A single leucine, on a strand of the bacterial RNA-binding protein KhpA, has five residues of the starting nanobody gathered around it. KhpA is the target here, and the binder is a 122-residue VHH. All structures and binding effects are computed, not measured.

Target sequence: MKKALKYIVSQIVDNPEKVEIGELEDQEMINFTITVASSDMGRIIGKNGKVIRAIRNVVKISAIKQNKKINIALIENTPQPLA

Starting binder: QWQLVESGGGLVQAGGSLRLSCTASGFTSSKTFFGWYRQTAGNEREWVAAILRRGSASYADSVKGRFTISRDNAKNTVYLQMNSLKPEDTAVYYCAAFDFGPEIGPVQPKYWGQGTPVTVSS

Modelled complex:
């Protein structure tokens, strides 16, 4: 499932070489992390979150096979002011 | 409220090994995960590895097979064992803590560490 997710995200972004996908599994959940260039963040979210929701639907297939729920964390790589 | 402290960075020759530590003070939950990121000058932070409480781990392709992330829940500490180091591994390494939710949308790390520099000389 990680390979399919990386492929889909790489087709959406301007910087496919910076796409990293993590797959972190416990007994209850399969957790995916998506890291992209900061300039691509809006592309992955899409208008009103439509793109990120579509991505979530794609990963449901992996969860069904393993009888687990899914979670997706789109990691914001934008620098934040230090507190 | 969280506080993350990295340590273990330094200067090492190519081919060498280094072990980074990240000690968290504050609450953890079954949904909390930790990650290591690294940053070179003029670039954005790059994901390196992440780990769940139960030890499920994931790695960036560039470090897979060379780096190992682990944790000691009793000490609330996450480790990054870096083996077969290369000059391109030179960066400031940051520990970060995230809270997974069942939610849609971007997730910022709740906390970043201050960073620990690693220099790999050839």

Numbering runs sequentially along each chain, with no antibody scheme. The leucine is target L24, and its binder neighbours are F33, A50, L52, S58 and F100. The binder's CDR3 runs alongside target N71 to E76 and reaches the helical residues I45, I52 and R56. The starting binder is the first lead.

## Round 1: S56T/G105D

With S56T/G105D, predicted affinity for the target falls. Binder S56 in CDR2 hydrogen-bonds to the backbone of target E25, while G105 in CDR3 grazes target R56 and L74. The variant has no reliable pose, so neither the added methyl nor the new charge can be singled out.

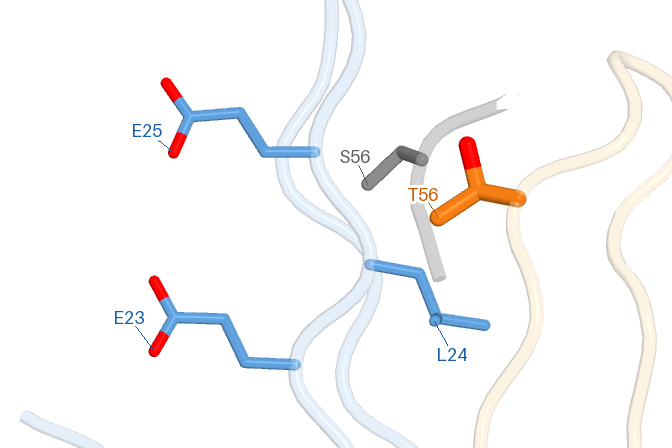
S56T beside target E23, L24 and E25, with the old side chain gray, the new one orange and target residues blue. Each close-up shows one of several predicted models, with close polar atoms joined by dashes; the text follows the consensus of the predictions, so the two can differ.

## Round 2: A57G/G101N

The model suggests that A57G/G101N leaves affinity lower than before. Binder A57 lightly brushes target E23 and L24, and the G101 backbone hydrogen-bonds to target N71. Adding one glycine and removing another may disturb both loops, but the variant's placement is too uncertain to tell.

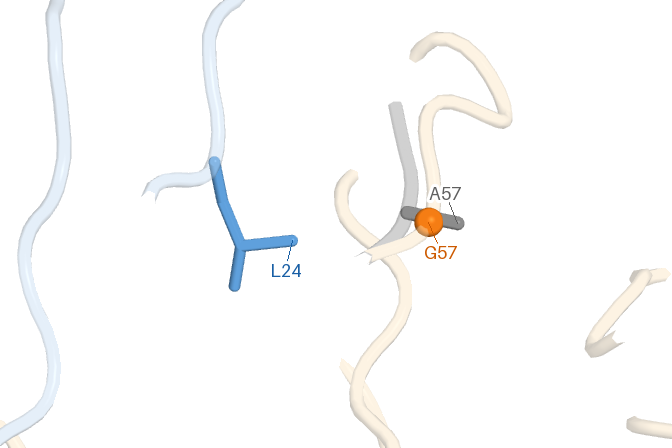
A57G near target L24, with the variant laid onto the earlier design's pose.

## Round 3: F33Y

Variant F33Y shows a computed loss in affinity. Binder F33 in CDR1 rests against target L24 and T33. Tyrosine adds only a hydroxyl, and without a dependable pose the contacts do not explain the loss.

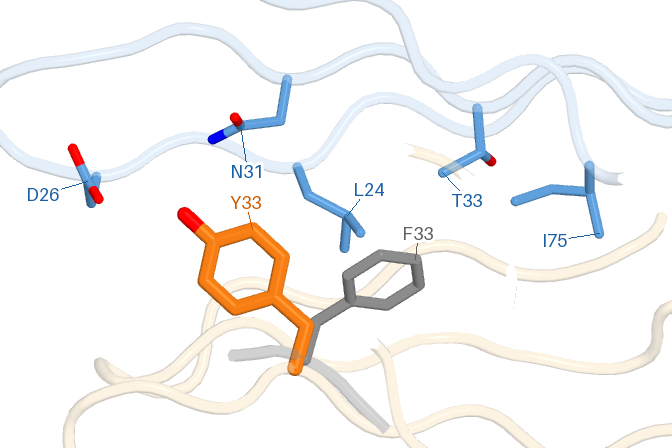
F33Y laid onto the earlier design's pose, among target L24, D26, N31, T33 and I75.

## Round 4: L52Y/I104Q

Against the current lead, L52Y/I104Q is predicted to make a poorer binder. Binder L52 covers target L24, and I104 lies against target I52 and R56. Two aliphatic side chains become more polar, which may weaken either patch, though no trustworthy complex emerges to check this.

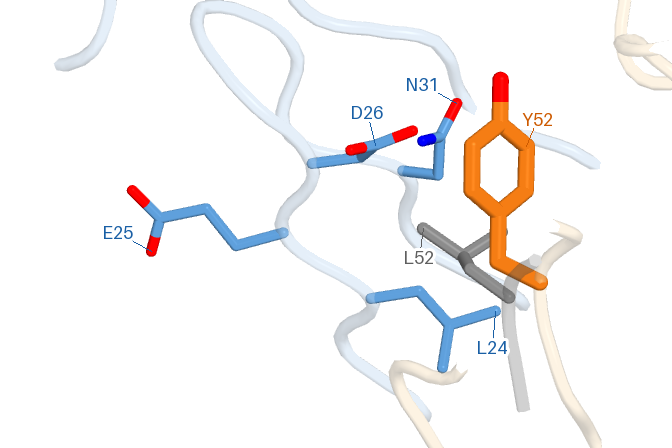
L52Y beside target L24, E25, D26 and N31.

## Round 5: L52T/V107I

The L52T/V107I variant is modelled as a weaker binder than the current lead. Threonine offers target L24 less nonpolar surface than L52 does. Isoleucine enlarges binder V107, which touches target A73 and pairs its backbone with L74 and E76. Either could matter, since the new pose is unresolved. The starting binder remains the lead.

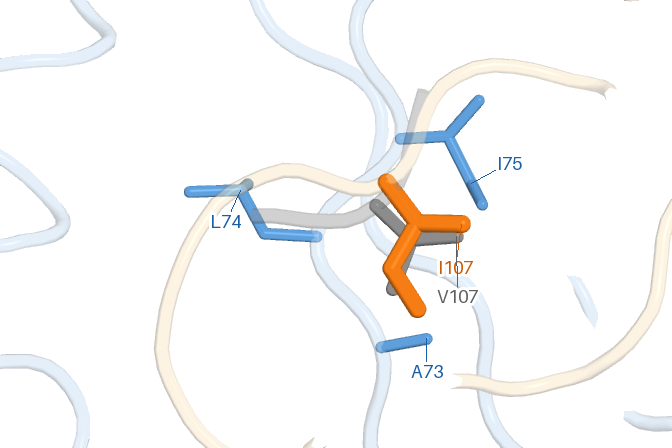
V107I beside target A73, L74 and I75.

## Round 6: F33Y/P109T

With F33Y/P109T, predicted affinity rises, and this variant becomes the current lead. Binder Y33 keeps the contacts with target L24 and T33, and T109, like the proline, only skims target E76. Elsewhere, binder R54 gains a salt bridge to target D26 and F98 reaches target A73, while contacts with target G22, R56 and N77 drop away.

F33Y alone fares worse, so the comparison points to P109T, at least alongside Y33. Removing the proline may let the CDR3 backbone settle differently.

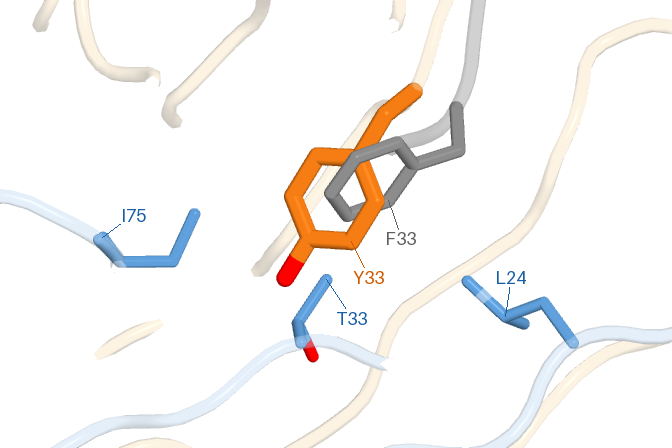
F33Y beside target L24, T33 and I75.

## Round 7: S56Y/V107W

The model puts affinity far lower with S56Y/V107W. In the current lead, binder S56 hydrogen-bonds to the target E25 backbone through both its side chain and its backbone. Binder V107 now sits against target M41, I45 and E76. The variant cannot be placed reliably. Tryptophan may overfill the valine's niche, and tyrosine is probably too long to reproduce the serine's bond.

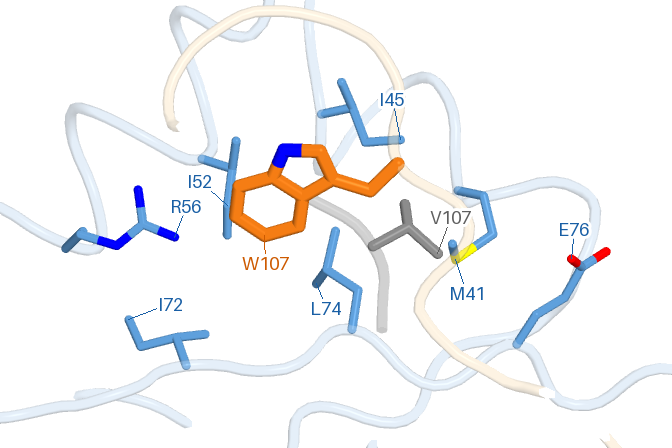
V107W among target M41, I45, I52, R56, I72, L74 and E76.

## Round 8: R54H/F98V

Variant R54H/F98V registers a large predicted loss in affinity. Binder R54 pairs with target D26, and F98 lies over target A73 and I75. Histidine is shorter and mostly neutral, and valine lacks the ring's reach. Both contacts could suffer, but there is no firm pose to show it.

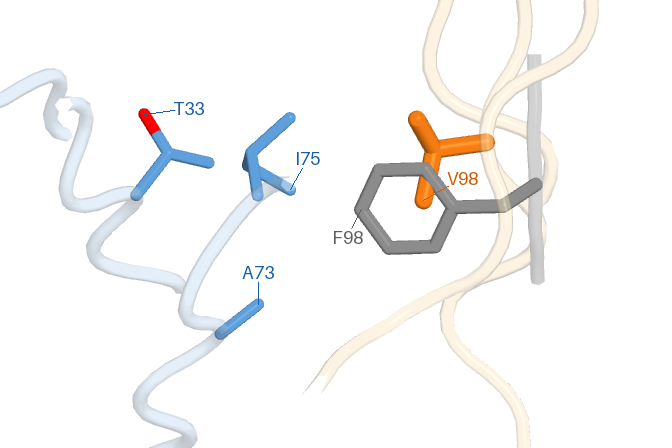
F98V near target T33, A73 and I75.

## Round 9: R54K/A57D

R54K/A57D is predicted to make a better binder than the current lead, and both mutations are carried forward. Binder K54 only grazes target D26, giving up the arginine's salt bridge. D57 stays as marginal to target E23 and L24 as the alanine, and binder R45 regains a backbone hydrogen bond to target N77. These contacts do not clearly explain the gain, but they suggest that the salt bridge is dispensable.

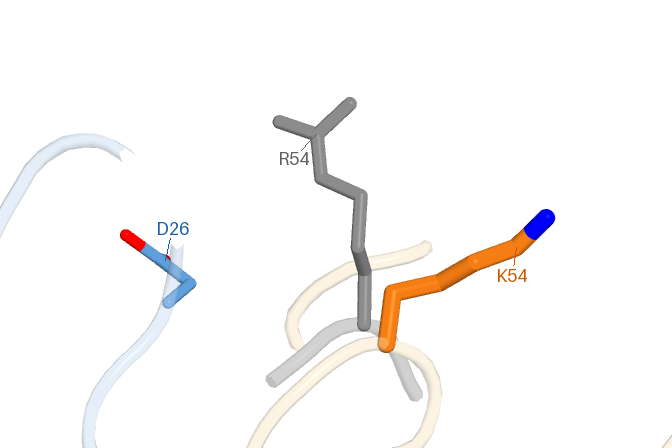
R54K beside target D26.

## Round 10: K110L

The K110L variant is modelled as a far stronger binder and becomes the current lead. Binder K110 lies against target I75 and hydrogen-bonds to the E76 backbone. Leucine keeps the I75 contact and bonds to E76 through its own backbone. Binder Q108 also reaches I75, and E103 gains packing and a salt bridge with target R56, although the R45 bond to target N77 disappears.

A branched hydrocarbon probably suits this loop isoleucine better than lysine, whose charge is costly to shield from water.

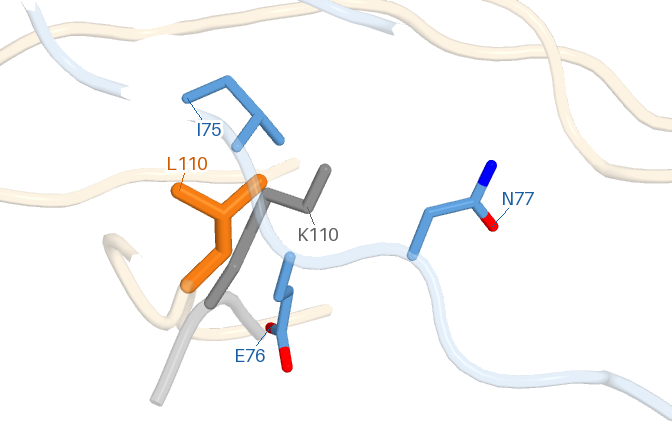
K110L beside target I75, E76 and N77.

## Round 11: T109N

The model suggests that T109N lowers affinity. Binder T109 hardly meets target E76, and asparagine holds no lasting contact. Binder E103 loses target R56 and V107 loses target M41, despite new contacts with target I52, N77 and P79. Position 109 seems to act indirectly, through the shape of CDR3.

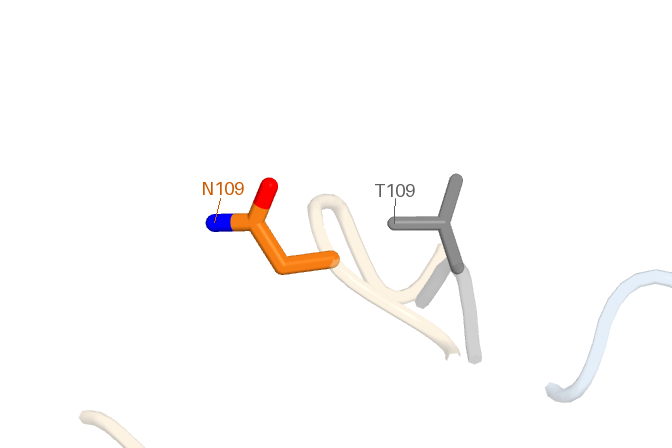
T109N, with the old binder laid onto the new pose and no target residue close enough to draw.

## Round 12: V107I

Variant V107I gives a computed loss in affinity. Valine fits against target M41, I45 and E76, whereas isoleucine keeps only the last two. Binder P106 also leaves target I45, and E103 leaves target R56. One extra carbon appears enough to nudge the loop off this helical surface.

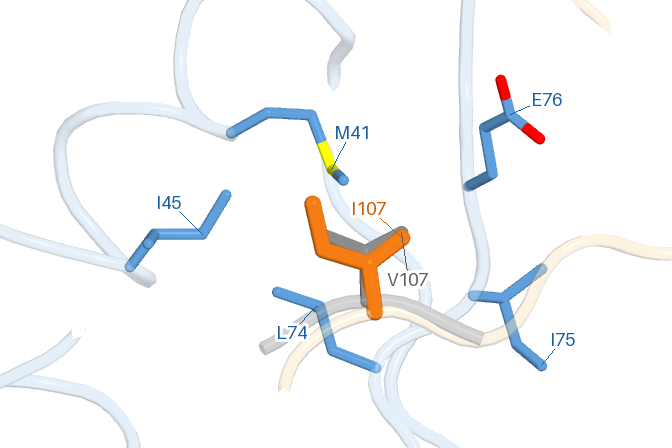
V107I among target M41, I45, L74, I75 and E76.

## Round 13: Q108R/L110D

Against the current lead, Q108R/L110D is predicted to bind much more poorly. Binder Q108 covers target A73 and I75 and pairs its backbone with L74 and E76, much as V107 does in the starting design. Arginine merely brushes E76. Aspartate at 110 loses the leucine's hold on target I75 and E76, and the salt bridges to target E28 and R56 also break. Charged groups probably suit the nonpolar patch badly, though the two mutations' shares are unknown.

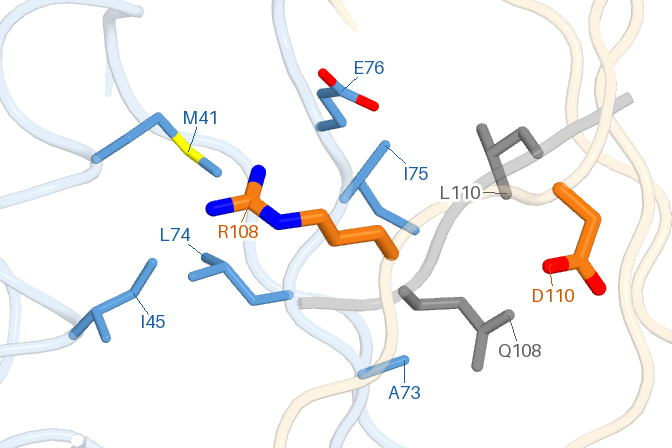
Q108R/L110D near target M41, I45 and A73 to E76.

## Round 14: F98P/Q108K

The F98P/Q108K variant is expected to be a far weaker binder than the current lead. Proline loses the F98 contact with target I75. Lysine gives up the Q108 packing and backbone pairing, retaining only a glancing touch on target E76. New contacts with target L74, P79 and L82 do not compensate. Uncovering I75 and unpairing the backbone are both plausible causes.

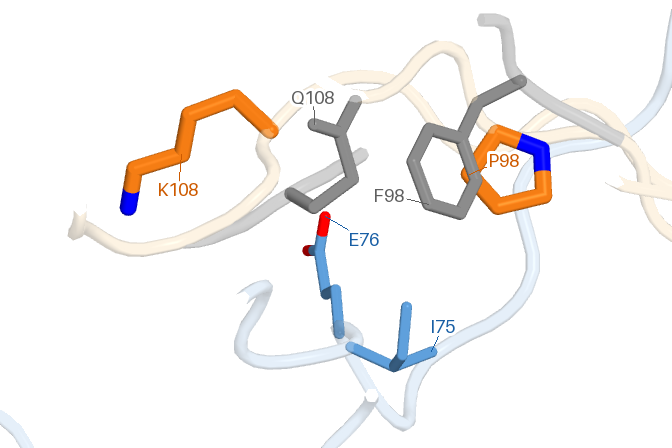
F98P/Q108K near target I75 and E76, with the old binder laid onto the new pose.

## Round 15: F100W

The F100W variant is modelled as about equivalent to the current lead, which stays in place. Both rings lie across target N31, T33 and N71. Tryptophan adds target A73, while binder F98 loses target I75, so the changes may cancel.

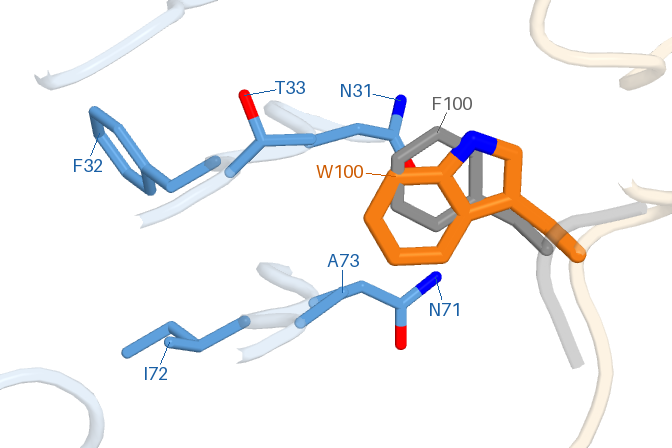
F100W over target N31, F32, T33, N71, I72 and A73.

## Round 16: F100N

With F100N, predicted affinity falls. Asparagine keeps none of the ring's contacts with target N31, T33 and N71, and binder F98 again loses target I75. Since tryptophan is tolerated, these strands seem to favor a broad aromatic face, even though their side chains are polar.

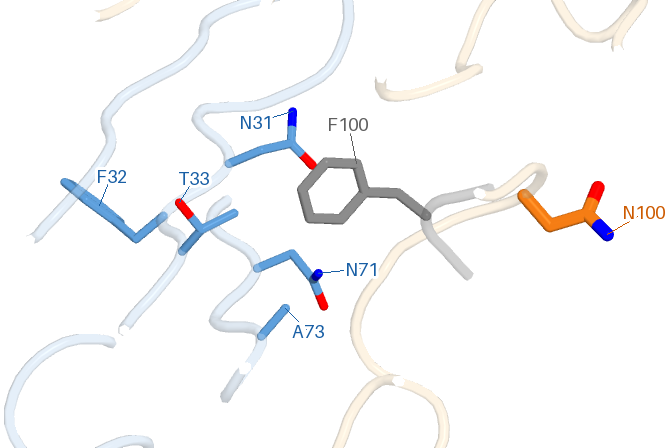
F100N over target N31, F32, T33, N71 and A73.

## Round 17: G101L

The model suggests that G101L leaves affinity lower than before. Leucine, like glycine, scarcely reaches target N71. Meanwhile binder R45, F100 and E103 lose their packing against target Q80, N71 and R56, respectively. Glycine may allow a loop conformation that larger residues resist.

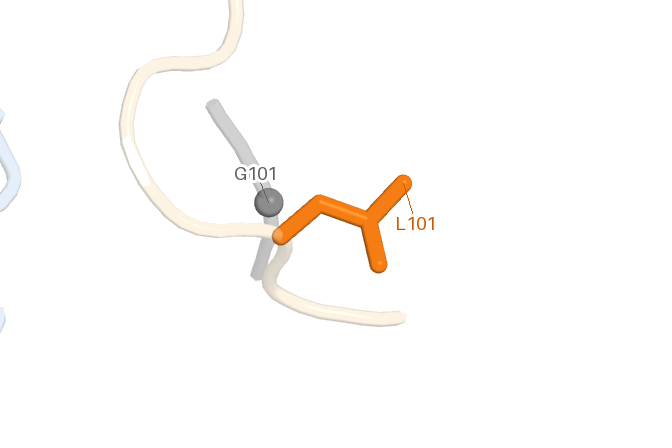
G101L, with no target residue close enough to draw.

## The best design

The best design overall is the round 10 variant, F33Y/R54K/A57D/P109T/K110L. It is predicted to bind far better than the starting binder, and its interface is modelled with confidence.

Final sequence: QWQLVESGGGLVQAGGSLRLSCTASGFTSSKTYFGWYRQTAGNEREWVAAILRKGSDSYADSVKGRFTISRDNAKNTVYLQMNSLKPEDTAVYYCAAFDFGPEIGPVQTLYWGQGTPVTVSS

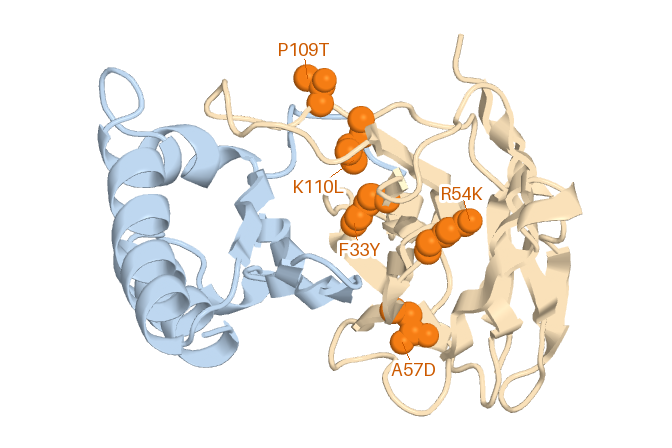
The whole final complex, with the target pale blue, the binder pale orange and side chains that differ from the start as orange spheres.

## What KhpA wants from a binder

The predictions favor a CDR3 that follows target A73 to E76 closely. Binder Q108 pairs with that backbone, while Y37, F98 and L110 cover target I75. Leucine in place of lysine at 110 is the clearest single gain.

On the helical side, they favor a compact valine at binder 107 against target M41 and I45, and a loop shape that brings binder E103 to target R56 and K60. The evidence for E103 is indirect, since it is never mutated. Glycine at 101 and threonine at 109 appear to support that shape while contributing little contact themselves.

Across the strands, binder 100 does best with phenylalanine or tryptophan. Binder Y33, A50, L52 and S58 surround target L24, S56 holds the target E25 backbone, and framework W47 covers target E20, G22 and T35. Tyrosine at 33 shows no benefit of its own.

The predictions argue against extra bulk at binder 101 or 107 and against asparagine at 100 or 109. The largest losses come from paired mutations that remove the ring at 98, put tryptophan at 107, or introduce charge at 108 or 110, so these changes are best avoided even though none is tested alone.